# Review of a minibinder against an S1 motif domain-containing protein

The target was an S1 motif domain-containing protein from Actinomycetes.

Target sequence: MSEYCWPEDGERLAERAREAWTATIEALPLGTSVTGEVVGRQPFGVFVRIDGVPDAVGLAEVTAMPSDASLPAVGDTLVGEVMGYADHNHQVRIRLVG

Starting binder sequence: SRRLTYEELVERLLQTIEELAKINPKVAEKFKRKFLSMVREGKIPYEHLEDMVRLGPDLVKRFGKTSSEEELMEIVDSLLARAFMSQ

Modelled complex:
């Protein structure tokens, strides 16, 4: 059963992402290959905990996935690359690579 | 490449809602009503509206014709809630 959910403890995650934002950008330049785990799932995309950068909040949006791909499930691992930064909410935008 | 105004972004999202109306007019009307109410109340900051404008057309394309009214309202509510990372 596909379920939509927000990341657990989202306010604390957002606070840590804000506090670590400069370090996150330095650790994750555009084009960097990342692996991670899905921690939240919404119709617009999935929230990702990025391996090696645990204070970052990743987001893989549906516009950055193959158009025929189903949304990964919470708990799935994924591989992607850093495609941008959402400064206003301190999220790292990830393109899924398959 | 020119940055759009807040009002231009509102118009862009309303265009997406009009496209949804061709598929599901009841959901489109509910979406429009909720969206404009949130705009009037100042609940959608500029950057969050940009995100909605970017994501909306893809969501309509992916889900518009294949989802029930209830499922589409869940998607609409998710998009409107995106700014807060919570329900």
């Amino acid at each position: 059963m596909s379920e939509y959910c927000w990341p657990e403890d989202g306010e604390r995650l957002a606070e840590r992402a804000r506090e670590a934002w400069t370090a996150t950008i330095e650790a994750l330049p555009l084009g960097t290959s990342v692996t991670g785990e899905v921690v939240g799932r919404q119709p617009f995309g999935v929230f990702v905990r990025i391996d090696g950068v645990p204070d970052a909040v990743g987001l893989a949006e549906v516009t950055a996935m193959p158009s025929d791909a189903s949304l990964p499930a919470v708990g799935d691992t994924l591989v992607g690359e850093v495609m941008g930064y959402a400064d206003h909410n301190h999220q790292v935008r990830i393109r899924l690579v398959g | 490449s020119r940055r759009l105004t807040y009002e231009e972004l509102v118009e862009r999202l309303l265009q997406t809602i009009e496209e949804l109306a061709k598929i599901n007019p009841k959901v489109a009307e509910k979406f429009k009503r909720k969206f404009l109410s949130m705009v009037r109340e100042g609940k959608i900051p500029y950057e969050h509206l940009e995100d909605m404008v970017r994501l909306g057309p893809d969501l309509v394309k992916r889900f518009g014709k294949t989802s029930s009214e209830e499922e589409l309202m869940e998607i609409v509510d998710s998009l409107l809630a995106r700014a807060f990372m919570s329900q």

All structures and outcomes here were computed from models of the binding interface, and none was measured.

Step 1. D51L/L55M changed the binder's third helix, where D51 formed a salt bridge with target R93 and a hydrogen bond with target H88, and L55 lay against target E61. Following these substitutions, the binder was predicted to bind far more weakly, and the starting design was kept. The variant could not be placed reliably on the target. Losing the aspartate's polar contacts was a plausible cause, though the effects of the two substitutions could not be separated.

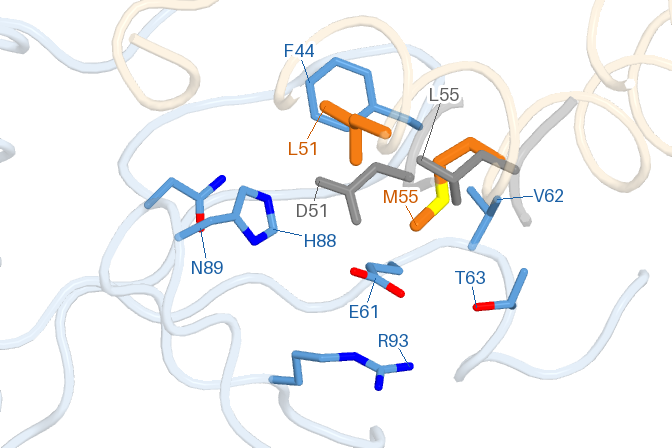
D51L/L55M near target E61, H88 and R93, with old side chains in gray, new ones in orange and target residues in blue. Throughout, dashed lines are the polar contacts of just the one model drawn; some don't hold up in repeat predictions, and the text doesn't count them.

Step 2. K30E/F63Y replaced binder K30, which sat in the second helix without a lasting target contact, and F63, which touched target P43 from the third. Compared with the starting design, the pair produced tighter predicted binding and was carried forward. Y63 kept the ring contact and added a hydrogen bond to the backbone of target P43, while E30 remained unengaged. The new hydroxyl was the likelier explanation, but neither substitution was tried alone.

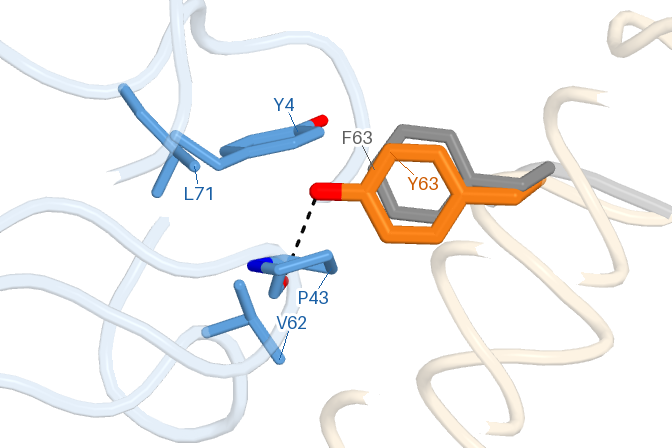
F63Y with target Y4, P43, V62 and L71.

Step 3. E74L replaced a glutamate in the binder's fourth helix that rested against target Y4. The variant showed about the same predicted affinity as the best design so far and was not adopted. L74 made no persistent contact with the target, suggesting that the original contact had contributed little.

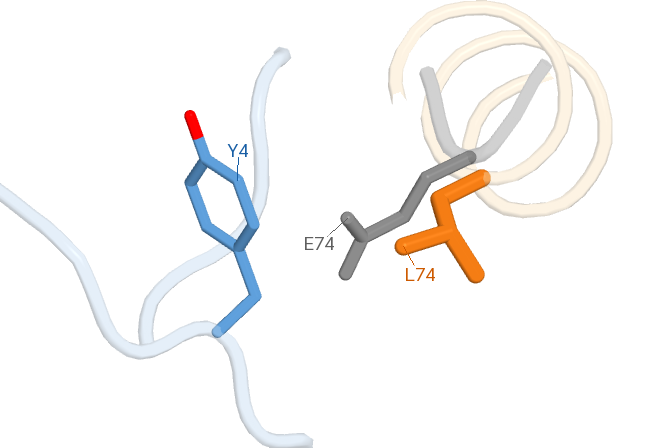
E74L beside target Y4.

Step 4. H48F changed a histidine in the binder's third helix that lay against target H88. Following this substitution, the binder was predicted to bind more strongly, and it became the best design so far. F48 touched both H88 and N89 of the target, so broader coverage of that loop may have accounted for the gain.

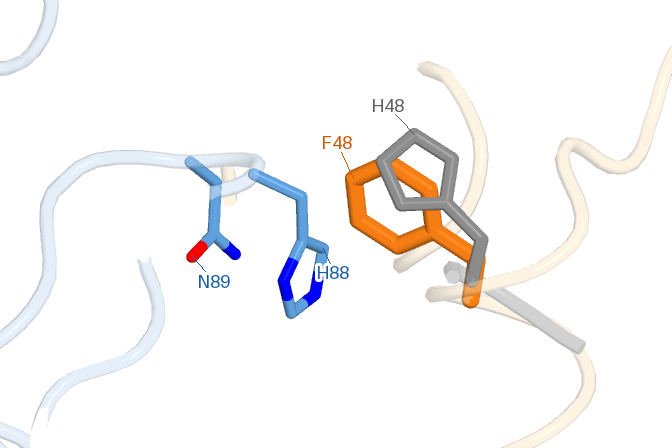
H48F beside target H88 and N89.

Step 5. L55H put a polar ring in place of the binder leucine that contacted target E61. Compared with the best design so far, it produced looser predicted binding and was dropped. H55 hydrogen-bonded to target E61 and touched target F44, but among other shifts, binder L59 left F44 and binder Y63 lost its bond to the backbone of target P43. The disturbance to neighbouring contacts may have outweighed the local gains.

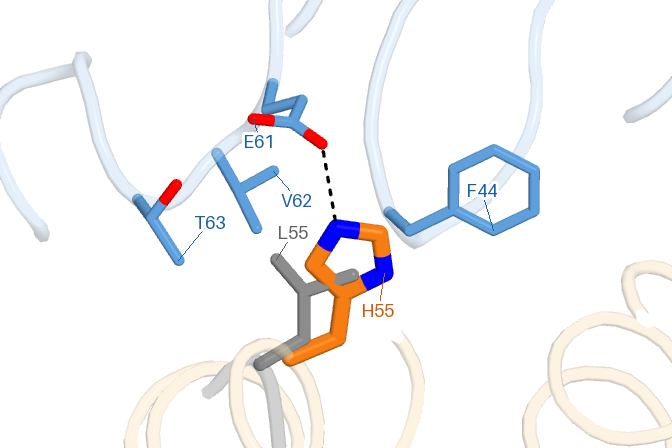
L55H among target F44, E61, V62 and T63.

Step 6. E74T/R82E altered the binder's fourth helix. E74 only grazed target Y4, whereas R82 lay against target F44 and formed a salt bridge with target E61, close to the like-charged target R93. The variant showed a large loss in predicted affinity and was set aside. T74 still grazed Y4 and E82 still touched F44, but the salt bridge was gone. Reversing the charge near an acidic residue was the probable cause, although this step did not isolate it.

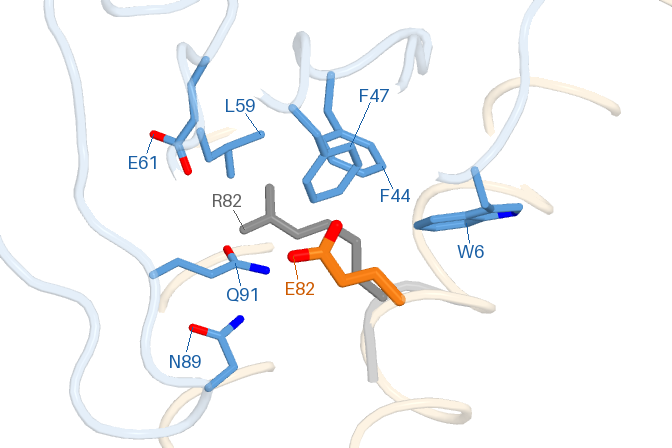
R82E with nearby target residues, including W6, F44 and E61.

Step 7. E47F/R82Y placed aromatic rings at binder E47, which contacted target H88 from the third helix, and at R82, the partner of target E61 and F44. Following these substitutions, the binder was predicted to bind more weakly, and neither was kept. F47 still touched H88, while Y82 contacted target W6, F44 and F47 and hydrogen-bonded to target N89 and Q91. These additions may not have repaid the lost salt bridge, though E47F could also have carried a cost.

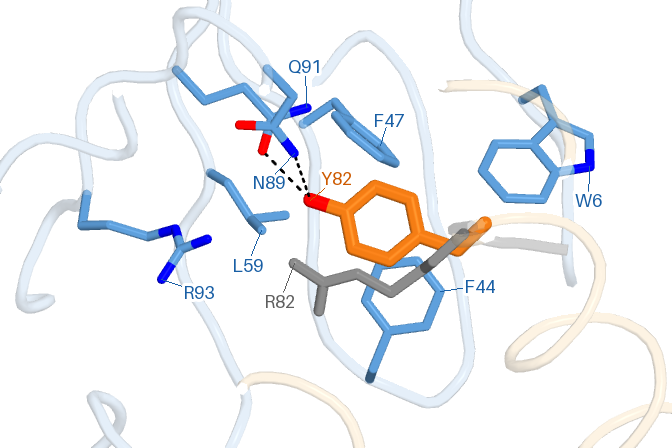
R82Y among target W6, F44, F47, N89 and Q91.

Step 8. R62W replaced an arginine in the binder's third helix that lay against target V62 and hydrogen-bonded to its backbone. Compared with the best design so far, it produced far looser predicted binding and was rejected. W62 spread across target V62, M65, S67 and A69 without forming a hydrogen bond. This loop probably suited a flexible donor able to reach its backbone carbonyls better than a bulky, rigid ring.

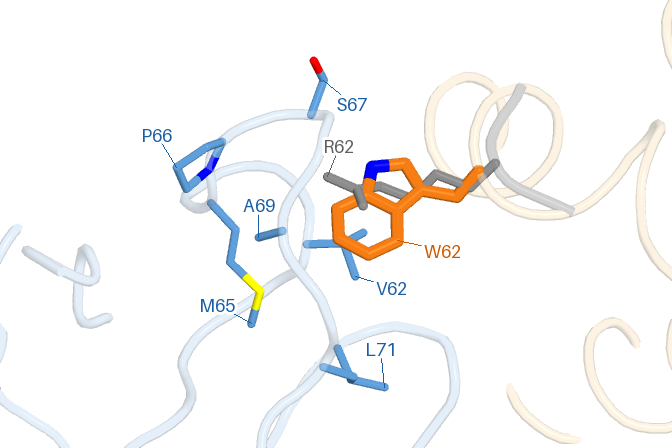
R62W beside target V62, M65, P66, S67 and A69.

Step 9. D51Y changed the binder aspartate that bonded to target R93 and H88 while sitting near the like-charged target E61. The variant showed a large loss in predicted affinity and was discarded. Y51 contacted E61 in place of its former partners, and binder R82 lost its own salt bridge to E61. The ring thus appeared both to remove a charge pair and to disrupt a neighbouring one.

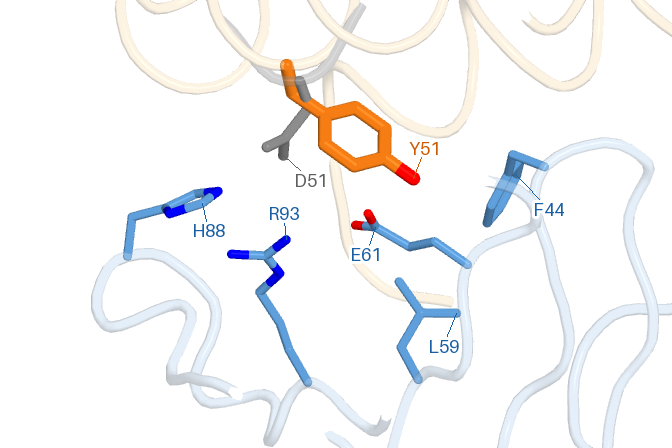
D51Y with target F44, E61, H88 and R93.

Step 10. D58L replaced an aspartate in the binder's third helix that touched target T63. Following this substitution, the binder was predicted to bind more weakly, so D58 stayed. L58 still touched T63, and the contacts offered no clear explanation for the loss.

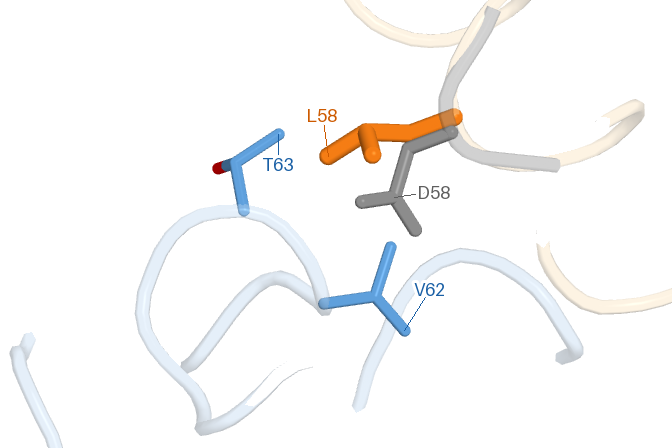
D58L beside target V62 and T63.

Step 11. D51N exchanged the binder aspartate paired with target R93 and H88 for a neutral amide of nearly the same size. Compared with the best design so far, it produced far looser predicted binding and was not retained. N51 only brushed those residues, with neither the salt bridge nor the hydrogen bond. Because the shape changed so little, this was the clearest sign that the negative charge mattered.

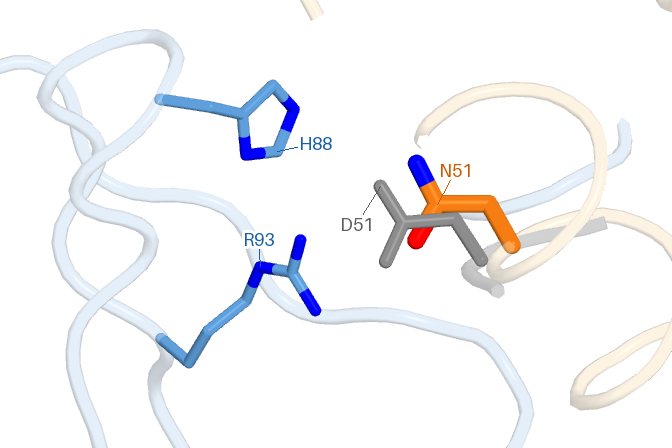
D51N beside target H88 and R93.

Step 12. D51P put proline in place of the same binder aspartate, the partner of target R93 and H88. The variant showed a loss in predicted affinity and was dropped. P51 made only a glancing contact with target E61, again suggesting that the missing salt bridge was costly. Binder L79 gained a contact with target F44, but it was unclear why proline, usually awkward in a helix, cost less than asparagine.

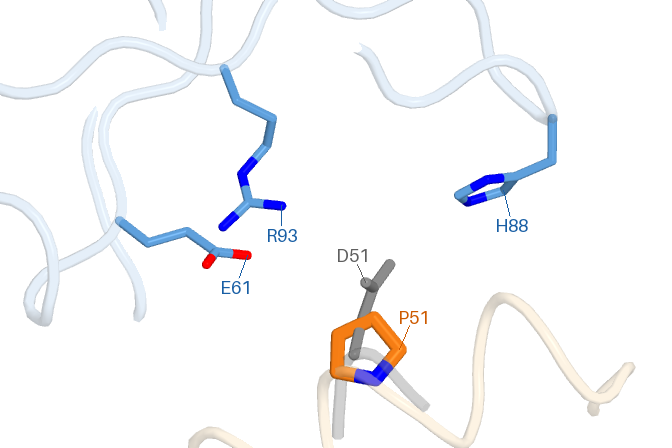
D51P with target E61, H88 and R93.

Step 13. S78P replaced a serine in the binder's fourth helix that hydrogen-bonded to target Q42 and touched target P43. Following this substitution, the binder was predicted to bind far more weakly, and the serine was kept. P78 still met P43 but had no hydroxyl to offer Q42. Since proline also lacks a backbone amide hydrogen, strain in the helix may have added to the loss.

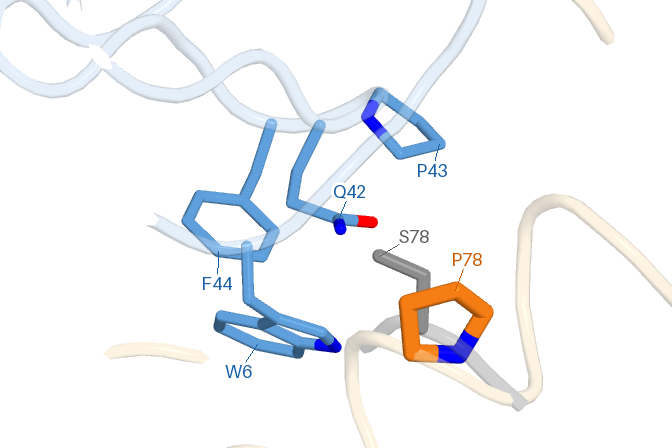
S78P among target W6, Q42, P43 and F44.

Step 14. F48E put an acidic side chain in place of the binder phenylalanine lying against target H88 and N89. Compared with the best design so far, it produced tighter predicted binding and was carried forward. E48 hydrogen-bonded to H88, while binder D51 gave up its bond to that residue and kept its salt bridge. Binder R54 also gained a hydrogen bond to target T63, and binder E74 settled against target Y4. A polar partner may have suited H88 better than a ring, though these other changes could have shared in the gain.

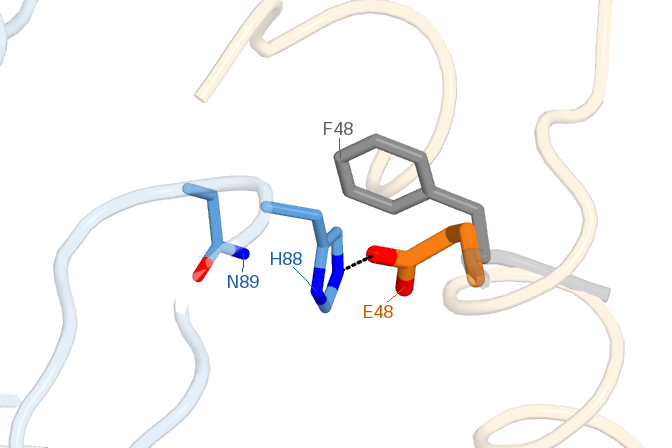
F48E beside target H88 and N89.

Step 15. E48D shortened the binder side chain bonded to target H88 by one methylene while preserving its charge. The variant showed a loss in predicted affinity, so E48 stayed. D48 only skimmed target H88 and N89, the hydrogen bond to H88 returned to binder D51, and binder R54 lost its bond to target T63. Charge alone was apparently insufficient without the length to reach the loop.

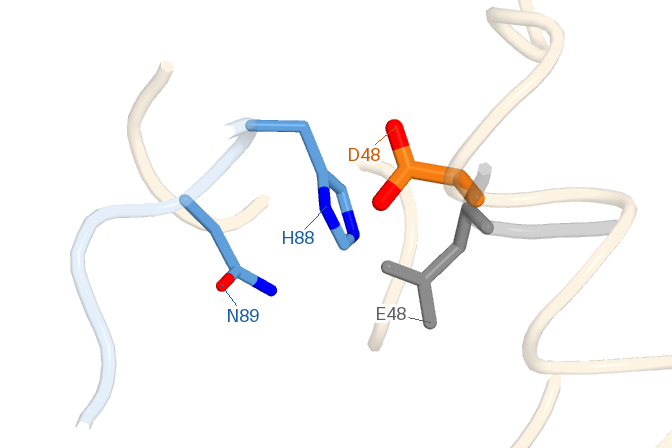
E48D beside target H88 and N89.

Step 16. R82P replaced the binder arginine that rested on target F44 and paired with target E61. Following this substitution, the binder was predicted to bind more weakly, and the arginine was kept. P82 had no lasting target contact, and binder E48, R54 and S78 lost their hydrogen bonds to target H88, T63 and Q42, respectively. The missing salt bridge and a wider shift in the fit probably both contributed.

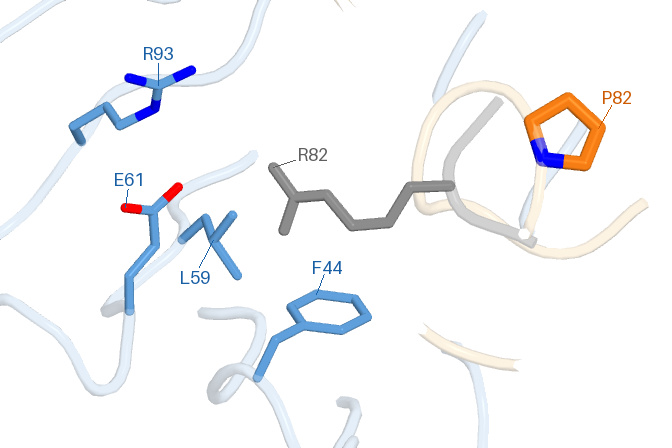
R82P with target F44, L59, E61 and R93.

The best design overall came from step 14 and carried K30E/H48E/F63Y relative to the start. It was predicted to bind far better than the starting design, and its interface was modelled with confidence.

Final binder sequence: SRRLTYEELVERLLQTIEELAKINPKVAEEFKRKFLSMVREGKIPYEELEDMVRLGPDLVKRYGKTSSEEELMEIVDSLLARAFMSQ

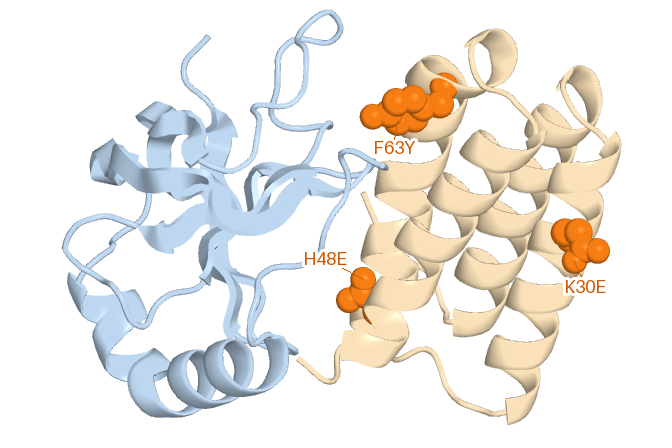
The final complex, with the target in pale blue, the binder in pale orange and side chains that differ from the start as orange spheres.

The predictions favored a binder whose third and fourth helices matched the target's neighbouring charges, with aspartate at binder position 51 facing target R93 and arginine at 82 facing target E61 and F44. Every variant that replaced either fared worse. Around these, they favored well-placed hydrogen bonds: glutamate at 48, long enough to reach target H88; arginine at 62 for the backbone of the target's V62 loop; and serine at 78 for target Q42. Tyrosine at 63, bonded to the backbone of target P43, probably belonged in this group, although it arrived together with K30E.

Binder L55 and D58 were preferred to the alternatives tried, while position 74 tolerated leucine. Binder R54, L59, I75, A81 and M85 also contacted the target but were never varied. The predictions argued against neutralizing position 51, shortening the glutamate at 48, putting proline in the contact helices, or trading the polar contacts at 51 and 62, and probably 82, for aromatic bulk, even where the ring touched more of the target.